# A nanobody against a DUF1413 domain-containing protein

A surface made of acidic side chains, small residues and exposed backbone poses a chemical problem: water already satisfies its polar groups, and a binder must offer something at least as good. The site considered here, on a DUF1413 domain-containing protein from a Hyphomicrobiales bacterium, is such a surface. All structures and changes in binding described below are predicted, and none is measured.

Target sequence: MDQNETEKLRKAIAQRPEGQFHLSDLYGEEWDQICIGDKVKLGNAFQKAVASNEFENVEDTGEKHDGGRVYVKGGQD

Starting nanobody: QVQLVESGGGLVQPGGSLRLSCVDSRSIVGLAINNWYRQAPGKERELVAALYPRGVTVYADSVKGRFTISRDNAKNTVYLQMRDLKPEDTAVYYCNLHLIGSDEPNPWGQGTQVTVSS

Structure prediction before any mutation:
């Protein structure tokens, strides 16, 4: 994932309450404009970025439900 | 049979502190999502705190800054440190450990009563 996309996603994460989320939640209605092949590429790239600690206070839960992999955002303390 | 035992509850004055403990026979504290819930009479059970395997924590808004979830993997124990207790915190507290990817039944324990009364 390039630096511009990473920073866009960091801003989207910052706007969310703590708790569970899907990557699609970070894109909102824009998600529906993305083809399935590009959704898969974005999903894989985000998973790698989370594993590389590119997103503070975000953890990959390892679960999939409701159409995607589940992540969790914690509080900033 | 999975057995989960909560302890550490009691009667305390407003502003007081308690530390709850939870021991689960499955020895999965480091692998599971470690949750504390509470249920007051006539209300639904609500999530109070969660500790995820890699260390991310989530708290209900009503307890942020006052409650701290932690664990000791070597003791197979999950803790909830409660400070600045309020009458609204009066409830039976339950721990519940959710192992990621498991479809196994996840029964509730007996819980531990916390009563905050002036």
């Amino acid at each position: 994932m390039d630096q511009n996309e990473t920073e866009k996603l960091r801003k989207a994460i910052a706007q969310r309450p703590e708790g569970q989320f899907h990557l699609s939640d970070l894109y909102g209605e824009e998600w529906d404009q993305i083809c399935i092949g590009d959704k898969v590429k974005l999903g894989n790239a985000f998973q790698k970025a989370v594993a590389s600690n590119e997103f503070e206070n975000v953890e990959d839960t390892g679960e999939k439900h409701d159409g995607g992999r589940v992540y969790v955002k914690g509080g900033q303390d | 049979q999975v057995q989960l035992v909560e302890s550490g509850g009691g009667l305390v004055q407003p502003g007081g502190s308690l530390r709850l403990s939870c021991v689960d026979s499955r020895s999965i504290v480091g692998l599971a999502i470690n949750n504390w819930y509470r249920q007051a009479p006539g209300k639904e059970r609500e999530l109070v705190a969660a500790l995820y395997p890699r260390g991310v924590t989530v708290y209900a808004d009503s307890v942020k800054g006052r409650f701290t979830i932690s664990r000791d993997n070597a003791k197979n124990t999950v803790y909830l440190q409660m400070r600045d207790l309020k009458p609204e915190d009066t409830a039976v507290y339950y721990c519940n450990l959710h192992l990621i990817g498991s479809d196994e039944p996840n029964p509730w324990g007996q819980g531990t009563q916390v009563t905050v009364s002036s």

Numbering runs sequentially along each chain, without an antibody scheme. The starting nanobody lays its CDR2 loop against target E18, G19, Q20, N57, E59, T61 and V72. Its CDR3 reaches target T61, G62 and E63, and its framework K64 forms a salt bridge with target E18.

Every replacement is in the binder. Each variant is compared with the reference, the best design up to that point.

## The CDR2 strand and turn

Problem: What does T57V do in the starting design's CDR2?

Solution: It is predicted to be harmless but no help, so the reference stands. Binder T57 only grazes target E18, G74 and G75. The similarly shaped valine makes a backbone-to-backbone hydrogen bond with G75, without a clear benefit.

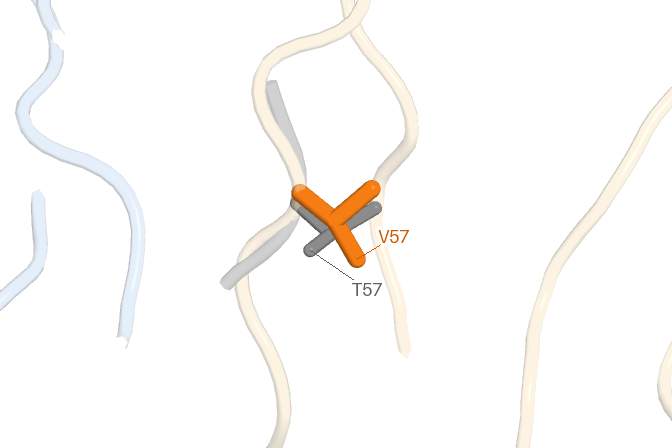
T57V, with no target residue near enough to draw; close-ups show old side chains in gray, new ones in orange and target residues in blue. Each close-up shows one of several predicted models, with close polar atoms joined by dashes; the text goes by what most predictions agree on, which may be fewer bonds.

Problem: How does Y59R, further along CDR2, fare?

Solution: Predicted affinity rises, and this variant becomes the reference. Arginine keeps the tyrosine's backbone hydrogen bond to target E18 and adds a bond to the backbone of target Q76. A long, positive hydrogen-bond donor plausibly suits the acidic end of the target chain.

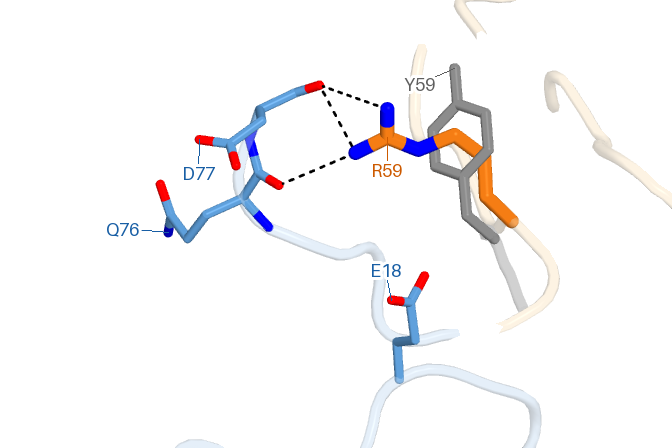
Y59R with target E18, Q76 and D77.

Problem: What follows from making Y52K and R54L together in CDR2?

Solution: The pair is expected to hurt badly and is dropped. In the reference, binder Y52 rests against target T61 and V72, while binder R54 lies along target E59 and shares a backbone hydrogen bond with it. The variant has no reliable docked arrangement. Losing the ring, the arginine or both could be responsible.

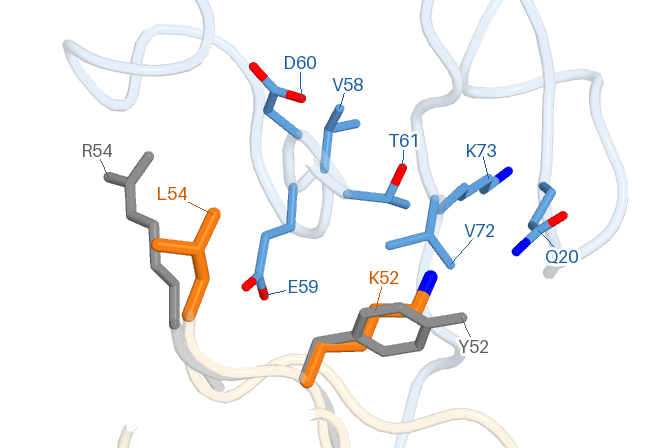
Y52K and R54L overlaid on the reference pose, with target Q20, V58, E59, D60, T61, V72 and K73.

Problem: What about G55L in the CDR2 turn, combined with R59N?

Solution: Predicted affinity falls, so neither is kept. Leucine, like glycine, only brushes target E59. Asparagine retains the backbone bond to target E18 but loses the one to Q76, probably for lack of reach. Binder V56 and I100 also lose their packing on target V58 and T61, respectively. The cost cannot be divided between the two replacements.

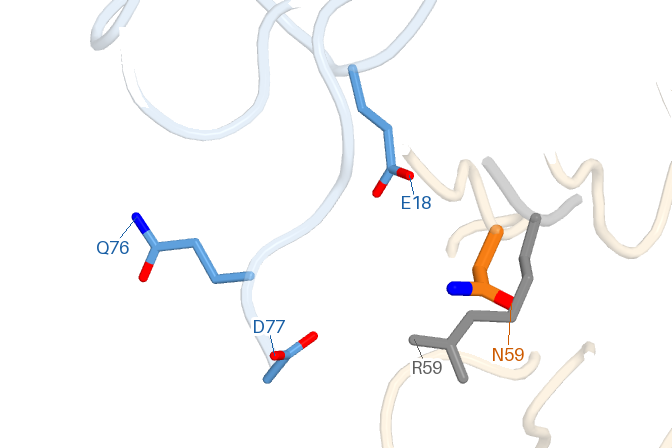
R59N with target E18, Q76 and D77.

Problem: How does CDR2 respond to P53K with T57I?

Solution: This pair is predicted to be helpful, and both enter the reference. Binder K53 makes a backbone hydrogen bond to target E59, which proline scarcely touches. Unlike proline, lysine has a backbone NH to donate, which may matter here. Isoleucine keeps the backbone bond to target G75 that threonine makes in the reference.

Elsewhere, binder R59 gains a salt bridge with target D77 and binder V58 settles against target G19, while binder V56 and I100 lose packing on target V58 and T61. The credit belongs to the pair.

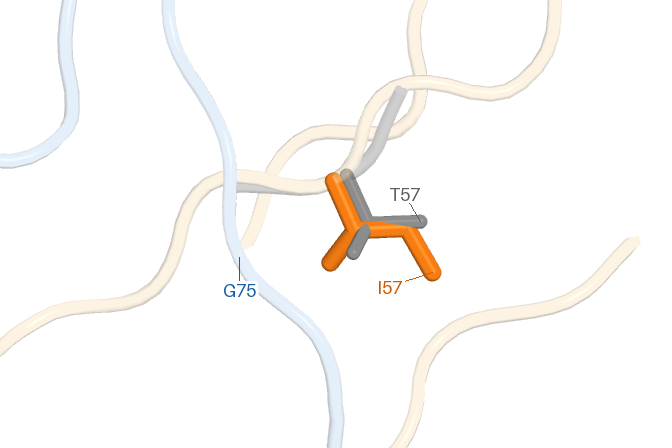
T57I with target G75.

## The CDR2 turn and CDR3

Problem: What does G55L do on its own?

Solution: Predicted affinity falls sharply, and glycine stays. Binder G55 shares a backbone hydrogen bond with target E59 in this reference, whereas the leucine variant cannot be placed with confidence. The turn may favor glycine's small size or flexibility. Leucine does leave a docked complex in the earlier variant with R59N, so the severity appears to depend on context.

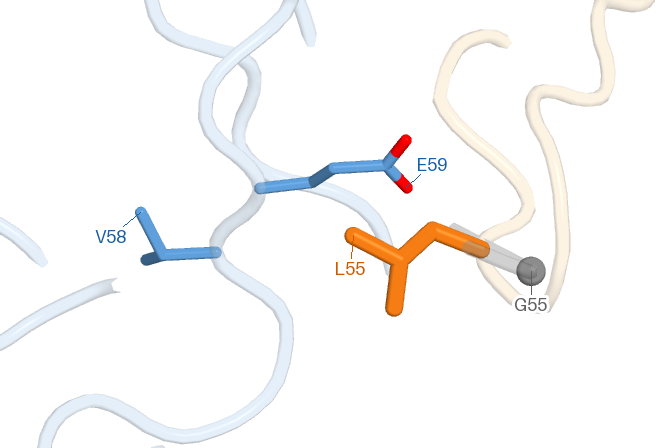
G55L overlaid on the reference pose, with target V58 and E59.

Problem: How does K53R fare alongside I100G in CDR3?

Solution: Predicted affinity hardly moves, and the reference is unchanged. Arginine preserves the backbone bond to target E59 and adds a bond to the backbone of target T61. Glycine gives up the isoleucine's packing on target G62 and E63. A gain and a loss may cancel, or both may be small.

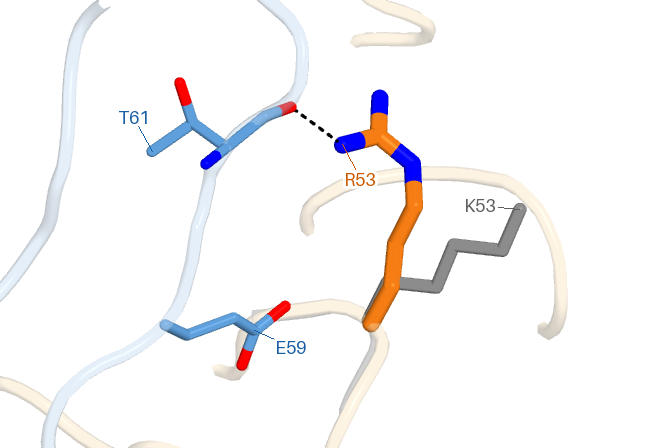
K53R with target E59 and T61.

Problem: What happens with G55S, a smaller side chain in the turn?

Solution: It is predicted to be very harmful and is set aside. No dependable pose remains in which to find the glycine's backbone bond to target E59. Since small, polar serine and bulky leucine both fare poorly, the turn probably needs a backbone shape that glycine adopts most easily.

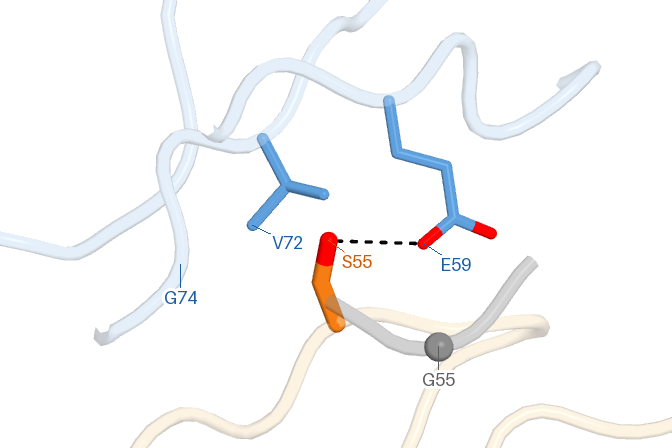
G55S with target E59, V72 and G74.

## CDR2 along the target's strands and tail

Problem: What is the effect of R59G?

Solution: It is expected to hurt, so arginine remains. Binder R59 packs against target D77, pairs with its charge and has a backbone bond to target E18. Glycine keeps only a faint touch on E18. Binder V56 regains packing on target V58, but binder D61 now sits close to target E18, where like charges may repel.

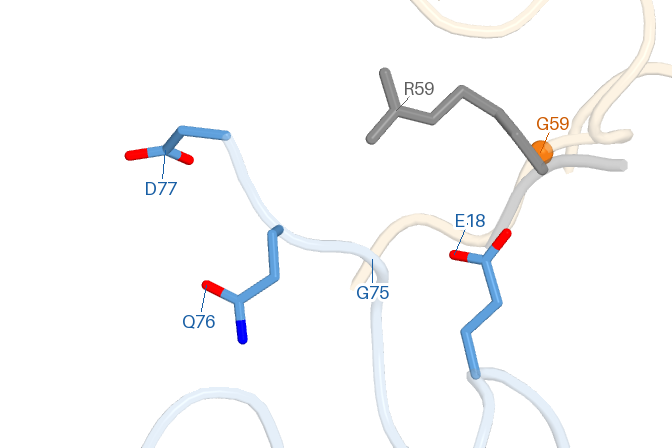
R59G with target E18, G75, Q76 and D77.

Problem: And R59Y, which restores the starting residue?

Solution: Predicted affinity drops, and the reversal is not kept. Tyrosine loses the contacts with target D77 and only skims target E18. Binder V56 gains packing on target V58, while binder V58 loses it on target G19. Bulk alone evidently does not stand in for arginine's reach and charge.

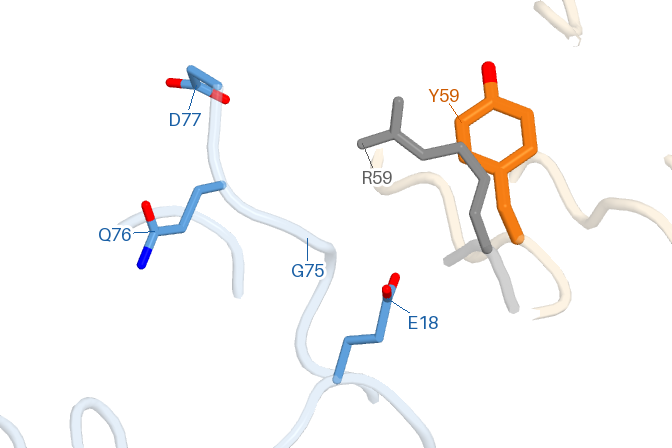
R59Y with target E18, G75, Q76 and D77.

Problem: How does Y52N, at the start of CDR2, compare?

Solution: A large loss of affinity is predicted, and tyrosine stays. Binder Y52 hydrogen-bonds to target Q20 while lying against target T61 and V72. With asparagine, the complex has no trustworthy pose. The short amide can form hydrogen bonds, but probably cannot span this patch or cover it as a ring does.

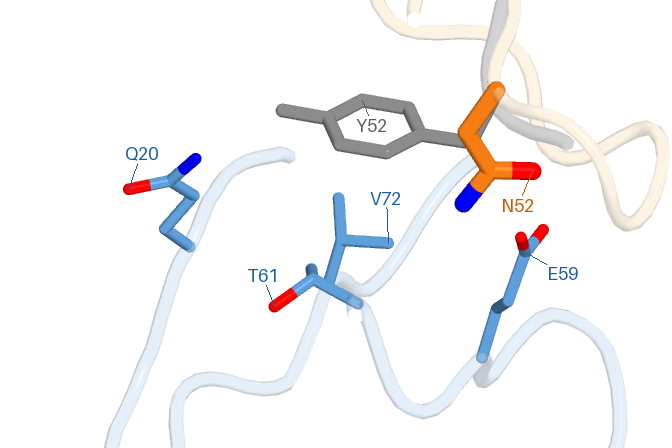
Y52N overlaid on the reference pose, with target Q20, E59, T61 and V72.

Problem: What does I57F do?

Solution: It is expected to help and is carried into the reference. Phenylalanine keeps the backbone bond with target G75 and adds packing against G75 and Q76. Glycine leaves its backbone exposed, which plausibly gives a flat ring somewhere to lie. Binder R54 also gains a hydrogen bond to target N53, while binder V58 loses its packing on target G19.

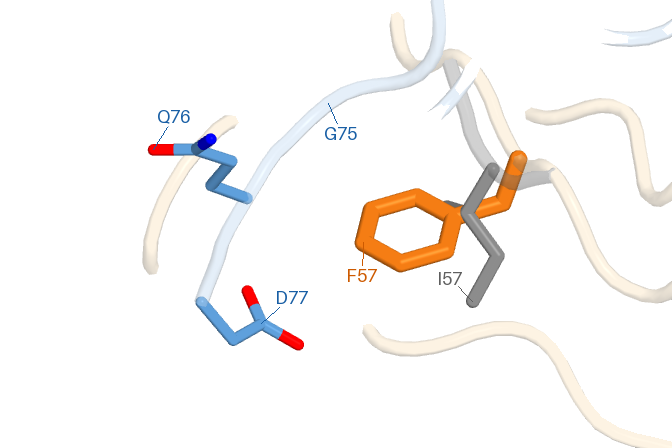
I57F with target G75, Q76 and D77.

Problem: What comes of F57L together with I100K in CDR3?

Solution: Predicted affinity falls steeply, and both are discarded. Leucine holds the backbone bond to target G75 but loses the ring's packing on G75 and Q76. Lysine still lies against target G62, yet loses the packing on target E63 and forms no salt bridge with it. Binder V58 regains contact with target G19. These changes do not show how much each replacement costs.

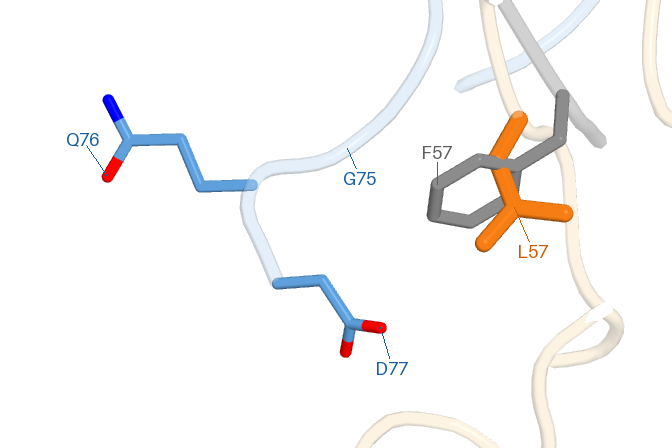
F57L with target G75, Q76 and D77.

Problem: How does the neighboring replacement V58Y fare?

Solution: The prediction is that it does great harm, so valine is retained. Binder V58 lightly touches target E18, G19, V72, K73 and G74, and the tyrosine variant has no convincing pose. Light contact need not mean spare room: a ring among so many neighbors may push the chains apart.

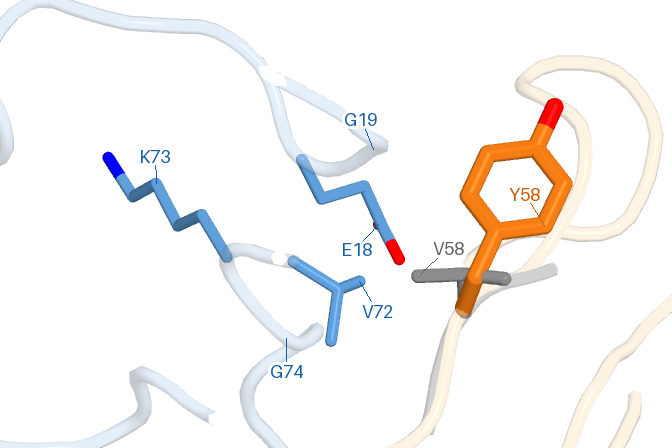
V58Y with target E18, G19, V72, K73 and G74.

Problem: What about Y52Q, with a longer amide than asparagine?

Solution: It is expected to hurt greatly, leaving the reference as it is. Glutamine packs on target E59 and V72 but loses the bond to Q20 and the contact with T61. Binder V56 also loses its packing on target V72, and a new salt bridge from binder R59 to target E18 does not compensate. Tyrosine's combination of ring and hydroxyl seems hard to imitate.

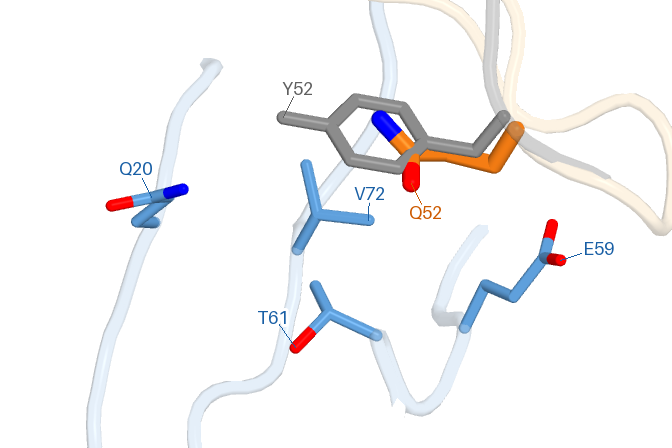
Y52Q with target Q20, E59, T61 and V72.

Problem: What does F57T, a return to the starting residue, do?

Solution: Predicted affinity declines, so phenylalanine stays. Threonine preserves the backbone bond to target G75 but loses the packing on G75 and Q76, although binder V58 again meets target G19. This single replacement supports the inference that the ring itself contributes.

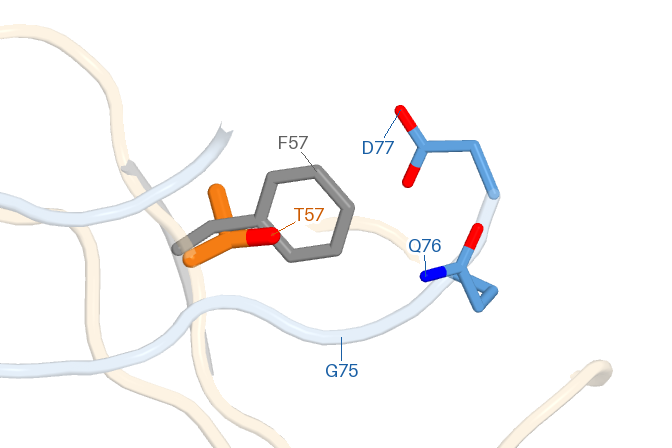
F57T with target G75, Q76 and D77.

## CDR1 and the CDR2 strand

Problem: What happens when G30S and A32S are made in CDR1?

Solution: Together they are predicted to be helpful, and the variant becomes the reference. Neither position contacts the target steadily, before or after. In CDR3, binder G101 gains a backbone hydrogen bond to target E63, while binder I100 stops packing on that residue. The serines may shift the neighboring loop, but the contacts do not establish why the pair helps.

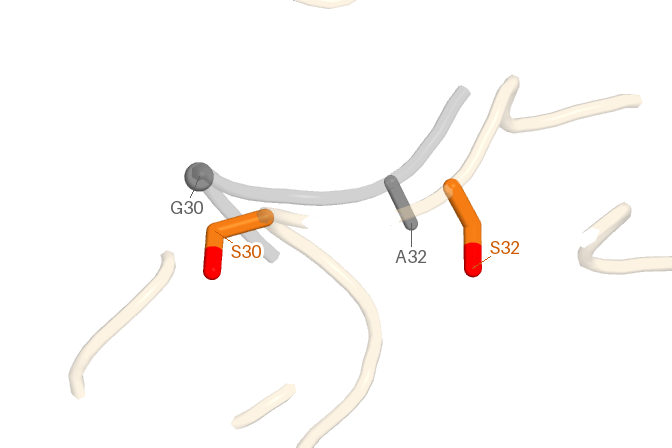
G30S and A32S, with no target residue near enough to draw.

Problem: How does F57S fare in this background?

Solution: It is predicted to be harmful and is not adopted. Serine maintains the backbone bond with target G75 but gives up the packing on G75 and Q76. Binder R59 also loses its bond to the backbone of target Q76, suggesting that the ring may help hold the target's tail in place.

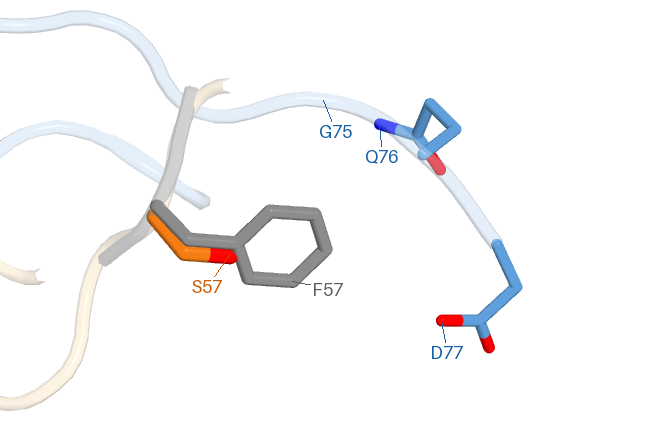
F57S with target G75, Q76 and D77.

## What the target wants

The best design overall carries G30S, A32S, P53K, T57F and Y59R. Its interface is modelled with confidence, and its predicted binding is far better than that of the start.

Final nanobody: QVQLVESGGGLVQPGGSLRLSCVDSRSIVSLSINNWYRQAPGKERELVAALYKRGVFVRADSVKGRFTISRDNAKNTVYLQMRDLKPEDTAVYYCNLHLIGSDEPNPWGQGTQVTVSS

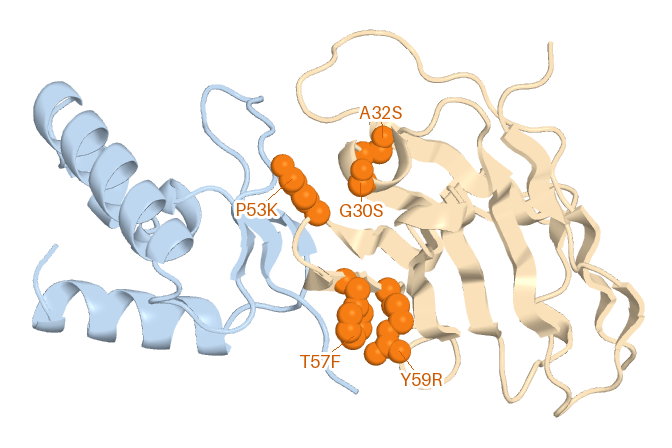
The final complex, with the target in pale blue, the binder in pale orange and side chains that differ from the start as orange spheres.

The predictions favor an interface carried by CDR2, with backbone hydrogen bonds from binder K53, R54 and V56 to target E59. They favor three side chains in particular: tyrosine at 52 to reach target Q20 and cover T61 and V72, a phenylalanine ring at 57 against target G75 and Q76, and arginine at 59 to engage the target's Q76 backbone and D77 charge.

Around this core, binder K64 pairs with target E18, binder H98 and G101 bond to target E63, and binder I100 rests on target G62. Lysine at 53 and the CDR1 serines are favored only as parts of paired replacements.

The predictions also favor keeping glycine at 55 and compact valine at 58. They argue against amides at 52, adding a side chain at 55, a bulky ring at 58, small polar residues at 57 and uncharged residues at 59. Positive charge is no general remedy on this acidic site: its clearest predicted benefit comes at 59, where it has a specific partner within reach.